# A nanobody interface with a bacterial DNA transformation protein

The surface this nanobody covers is made of helices and their adjoining loops, with charged, polar and hydrophobic side chains side by side. It belongs to a gammaproteobacterial member of the group known as DNA transformation protein and related proteins, and the sequence shown may be a single domain.

Target sequence: MTASASQKDQDLLELRNLGMASVNILRAIGINTYQDLAQVGAVEAYRRIKARGIHVSKVMLYALQGALMDVHWNDLSPSLKAQLVAEAESPAVSAVEAQ

Starting nanobody (VHH): QVQLQESGGGLVQPGGSLRLSCAASGFTSSNKSMYWVRQAPEKGLEWVSTIRVDPGIAYYKDSVKGRFTVSRDNAKNTLYLQMNSLKPEDAAQYYCAKRKYSGNNDGGSDFENIYRGQGTQVTVSS

All structures and effects on binding described here are computed, and none has been tested by experiment. Each candidate makes one mutation in the reference, the best design so far, and is compared with it. Residues are numbered sequentially along each chain, not by an antibody scheme.

## The binder's CDR2 and CDR3 loops

D110E, in CDR3, is predicted to be deleterious. Glutamate keeps the negative charge and carries it one methylene farther from the backbone. Neither the starting design nor this candidate can be placed reliably on the target, so no particular contact accounts for the loss.

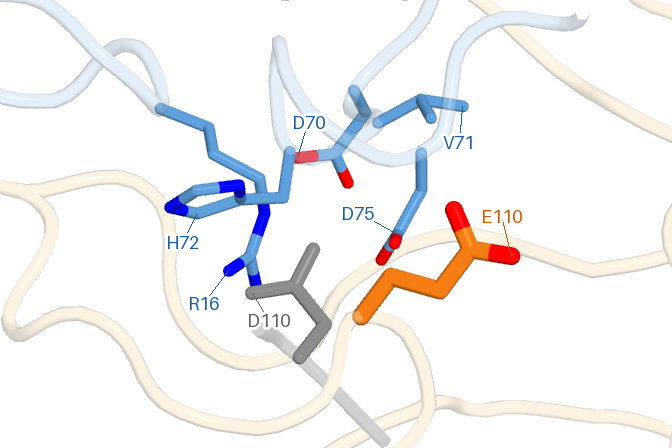
Binder mutation D110E with target R16, D70, V71, H72 and D75, showing the old side chain in gray, the new one in orange and target residues in blue. Throughout, dashed lines are the polar contacts of just the one model drawn; the discussion ignores those that don't recur across predictions.

The Y59M candidate, altered in CDR2, is predicted to bind more weakly. A flexible thioether replaces a flat aromatic ring and its hydroxyl. The ring may offer a better packing surface, but with both binding modes uncertain this is conjecture.

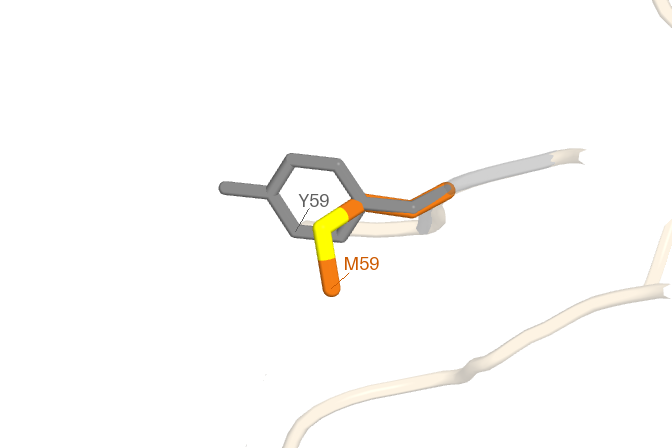
Y59M, with the old binder overlaid on the new pose and no target residue near enough to draw.

For N104G, in CDR3, the predicted effect is negative. Glycine removes the amide side chain and gives the backbone more freedom, which can make a loop costlier to order. The model offers no dependable contacts against which to check that idea.

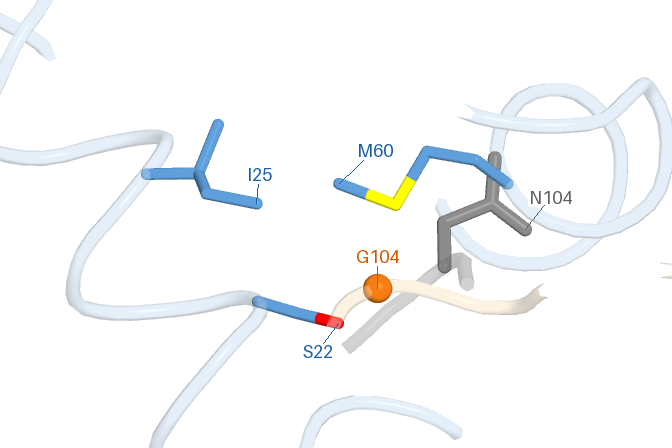
N104G with target S22, I25 and M60, the old binder overlaid on the new pose.

With R52I, in CDR2, the modelled interface deteriorates. A long, positively charged hydrogen-bond donor gives way to a compact, branched hydrocarbon. The nanobody's placement remains unresolved, and so does the cause.

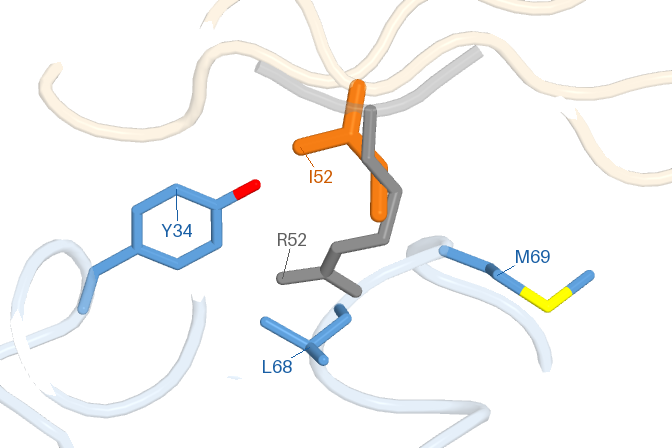
R52I with target Y34, L68 and M69, the old binder overlaid on the new pose.

R52F is also predicted to be deleterious, again without a trustworthy binding geometry. Since neither an aliphatic nor an aromatic group substitutes for arginine, its charge or flexible reach may matter here.

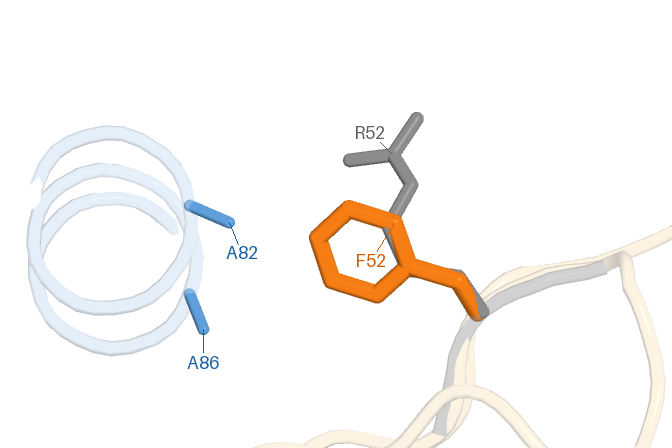
R52F with target A82 and A86, the old binder overlaid on the new pose.

N104S is predicted to weaken binding. Serine stays polar but is shorter than asparagine, and its partners cannot be assigned. Both serine and glycine reduce the size of this CDR3 residue, suggesting that some bulk is useful. The starting design is still the reference.

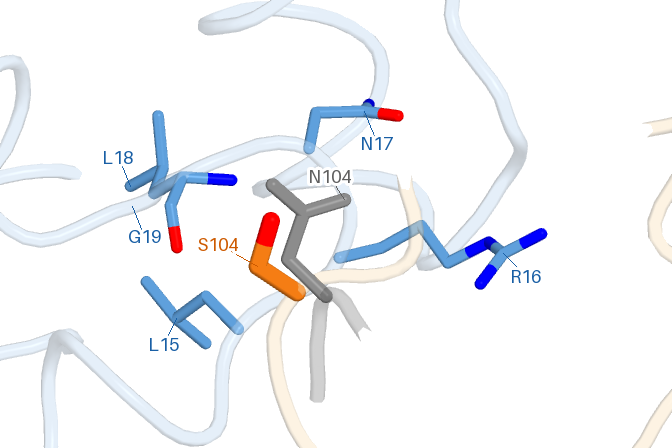
N104S with target L15, R16, N17, L18 and G19.

D110S is predicted to be beneficial, and this candidate becomes the reference. Where the aspartate left the complex ill defined, the nanobody now takes up a credible position. Binder S110 rests against target V71 and H72, and hydrogen-bonds to target D75 through both its backbone and its side chain.

A small, neutral hydroxyl can donate a hydrogen bond to a carboxylate, whereas an acidic side chain would repel it. This probably also explains why glutamate is no remedy at this position.

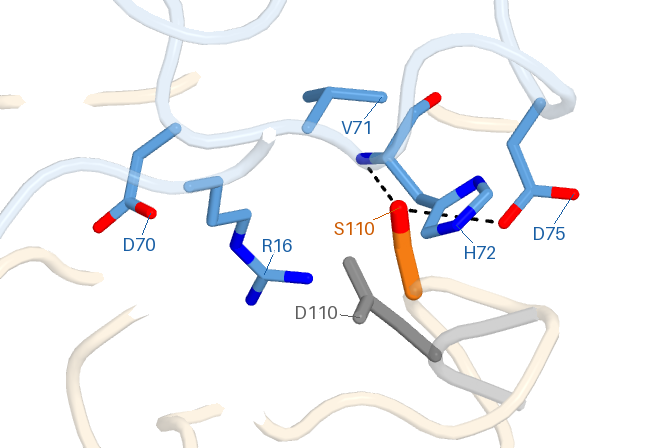
D110S with target R16, D70, V71, H72 and D75.

## Around target E14, N17 and M69

G103I, in CDR3, is predicted to be strongly deleterious. In the reference, binder G103 forms a main-chain hydrogen bond with the backbone of target E14; with isoleucine, the complex loses its defined arrangement. Backbone pairing requires a close approach, and a bulky, β-branched residue plausibly obstructs it or disfavors the necessary loop shape. Glycine stays.

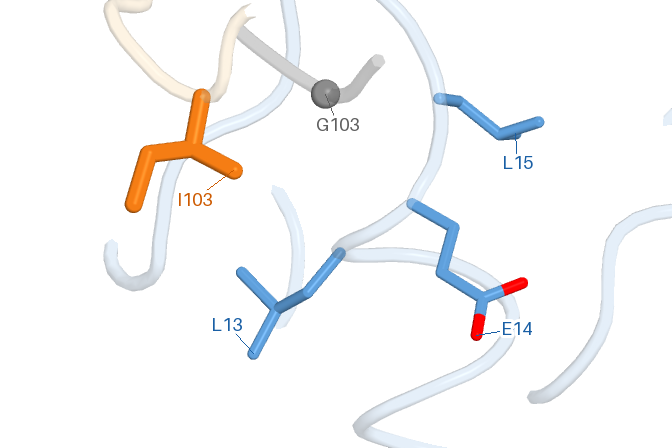
G103I with target L13, E14 and L15, the variant overlaid on the earlier design's pose.

The predicted effect of T50Y, in CDR2, is neutral. Binder T50 touches target M69 and hydrogen-bonds to its backbone. Tyrosine gives up that bond and lies against target Q65 and M69, with the nanobody in a different pose. Broader packing may offset the lost polar contact, although the repositioning complicates a local explanation. The reference keeps threonine.

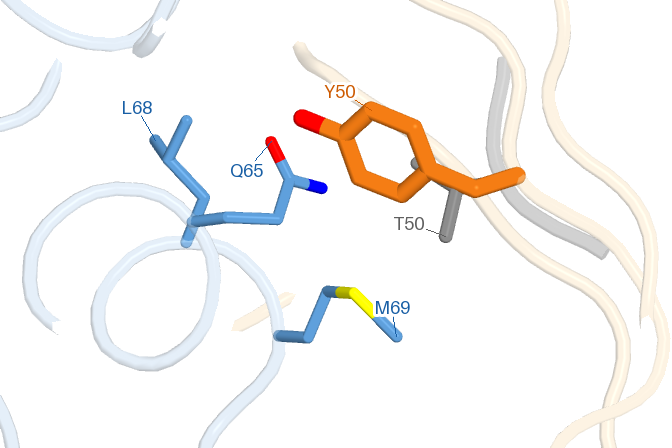
T50Y with target Q65, L68 and M69, the old binder overlaid on the new pose.

The N104T candidate is predicted to bind more tightly, and the mutation is carried forward. Binder N104 contacts target N17 and hydrogen-bonds to its backbone, while threonine lacks that bond but packs against both N17 and L18. A hydrogen bond from binder S109 to target D75 is also lost.

Threonine's methyl-bearing branch may suit the neighboring leucine well enough to outweigh these losses. Glycine and serine lack such a branch, which fits their outcomes, although both were assessed with D110 still in the binder.

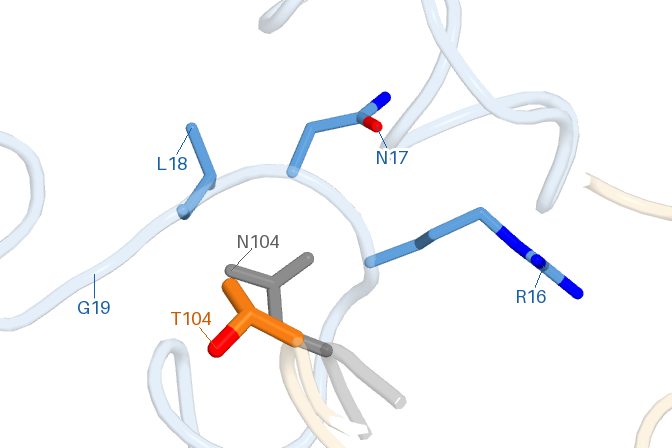
N104T with target R16, N17, L18 and G19.

## Around target D70 and Y34

With Y35F, in CDR1, the modelled interface deteriorates sharply. Binder Y35 hydrogen-bonds to target R16 and lies against target D70, whereas the phenylalanine candidate has no reliable placement. The two side chains differ only by a hydroxyl, so that group appears to be an important polar anchor between these charged residues. Tyrosine is retained.

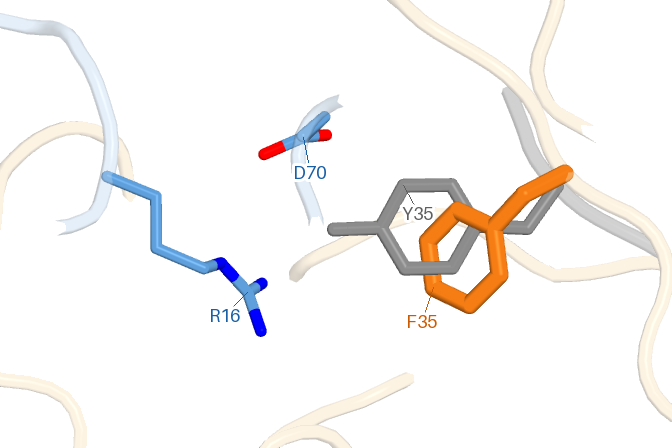
Y35F with target R16 and D70.

P55V, in CDR2, has a large positive predicted effect and gives the new reference. Proline makes no consistent contact with the target, while valine packs against target Y34. The pose shifts, adding a hydrogen bond from binder N31 to target D70 and another from the backbone of binder S110 to target R16, along with renewed packing of S110 against target V71. Binder R52 loses its hydrogen bond to the backbone of target A67.

Valine offers the aromatic ring a compact nonpolar surface, and removing proline relaxes a backbone constraint. Either change could help the nanobody settle, so the benefit probably extends beyond the local contact.

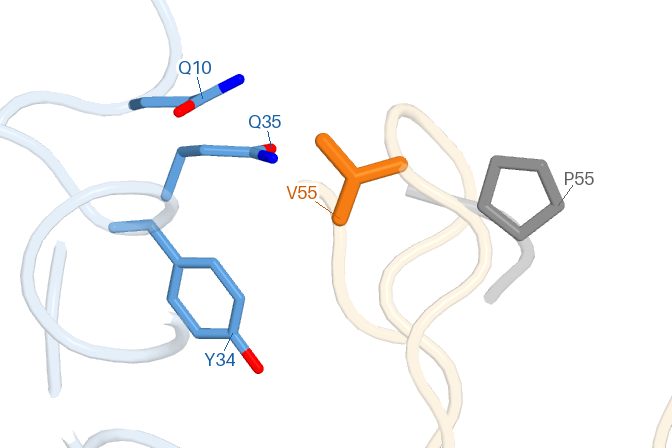
P55V with target Q10, Y34 and Q35, the old binder overlaid on the new pose.

## The helical surfaces at target D75, L68 and Y34

S110D, which restores the starting residue, is predicted to bind far more weakly. In the reference, binder S110 hydrogen-bonds through its backbone to target R16 and D75, and through its hydroxyl to D75 and the backbone of target H72, while touching target V71. Aspartate loses these contacts and brings a negative charge close to D75. The backbone bond from binder S109 to target R16 also disappears. Repulsion appears to unseat this stretch of CDR3, and serine stays.

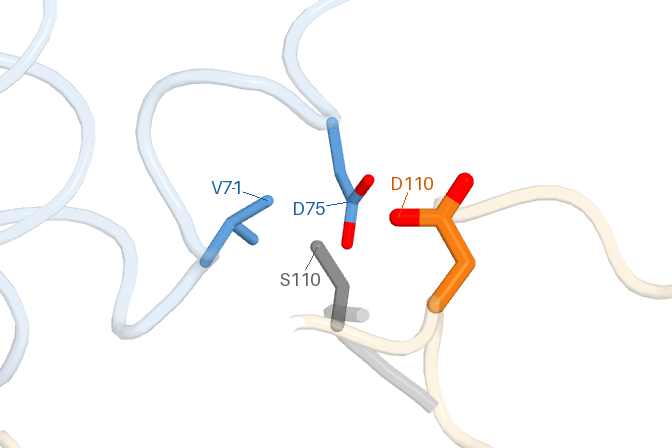
S110D with target V71 and D75, the old binder overlaid on the new pose.

Y59F leaves predicted binding essentially unchanged and is not adopted. Both rings lie against target L68 and M69, although binder D106 loses its packing against target R16. The hydroxyl seems dispensable on this nonpolar patch, in contrast to that of binder Y35. Together with the weaker prediction for methionine in the starting design, this suggests that the ring is the useful feature.

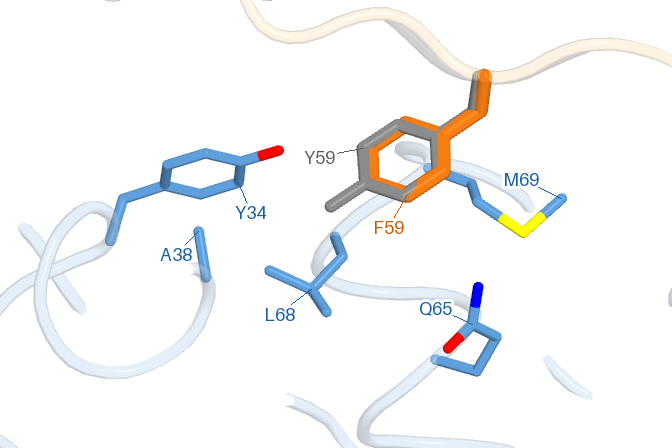
Y59F with target Y34, A38, Q65, L68 and M69.

For S109D, in CDR3, the predicted effect is negative. The backbone of binder S109 hydrogen-bonds to target R16; aspartate loses that bond and sits near the like-charged target D75. Packing between binder D106 and target R16 is lost too. The likely cause is the same repulsion inferred at binder position 110, here with a smaller penalty, and the reference is unchanged.

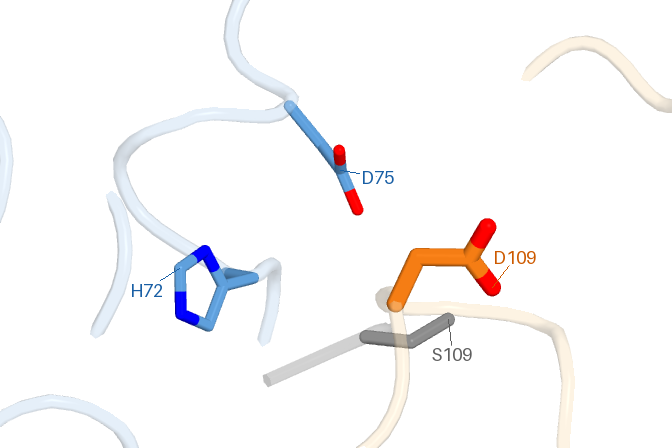
S109D with target H72 and D75.

V55Q is predicted to be deleterious. Valine touches target Y34, while glutamine reaches both Y34 and target Q35, so the contacts alone do not explain the decline. A longer, polar side chain may cost more to immobilize and desolvate than the added packing repays. Valine is kept.

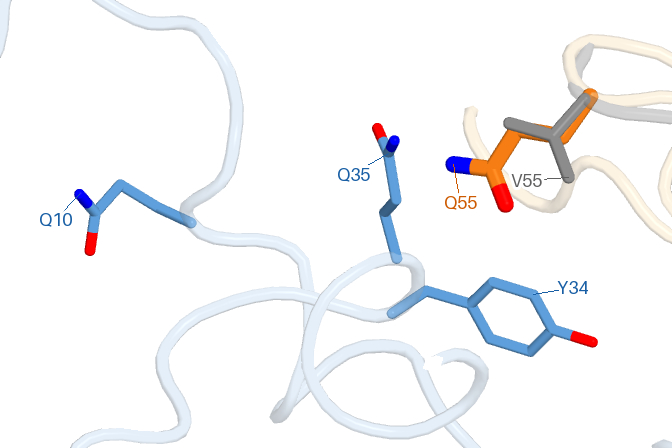
V55Q with target Q10, Y34 and Q35, the old binder overlaid on the new pose.

## The whole interface

The best design of the series combines P55V, N104T and D110S. It is predicted to bind far more tightly than the starting nanobody, and its interface is modelled with confidence.

Final sequence: QVQLQESGGGLVQPGGSLRLSCAASGFTSSNKSMYWVRQAPEKGLEWVSTIRVDVGIAYYKDSVKGRFTVSRDNAKNTLYLQMNSLKPEDAAQYYCAKRKYSGTNDGGSSFENIYRGQGTQVTVSS

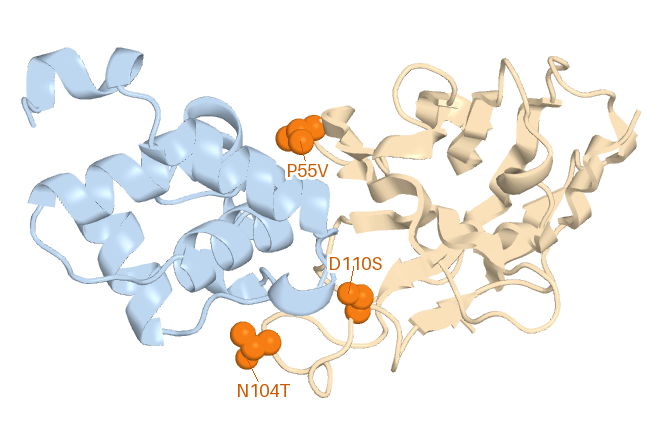
The final complex, with the target in pale blue, the binder in pale orange and the side chains changed by P55V, N104T and D110S as orange spheres.

The predictions favor a binder that surrounds target R16 and D70 with polar partners. Binder Y35 hydrogen-bonds to both and appears to need its hydroxyl. Binder N31 and S33 also bond to D70, while salt bridges join binder R99 to target D70, binder D106 to target R16 and binder K32 to target D9. These last five binder residues were not varied, so their importance is inferred from contacts alone.

On the hydrophobic surfaces, the models favor a compact nonpolar residue such as valine at binder position 55, with arginine retained at 52, both against target Y34. Target L68 and M69 suit an aromatic ring at binder position 59, and position 50 accepts threonine or tyrosine.

In CDR3, the preferred residues are glycine at 103 for backbone pairing, threonine at 104 against target N17 and L18, and small, neutral serines at 109 and 110. The changes to avoid, by these predictions, are bulk at binder position 103, loss of the hydroxyl at 35, and a negative charge at 109 or 110, beside target D75.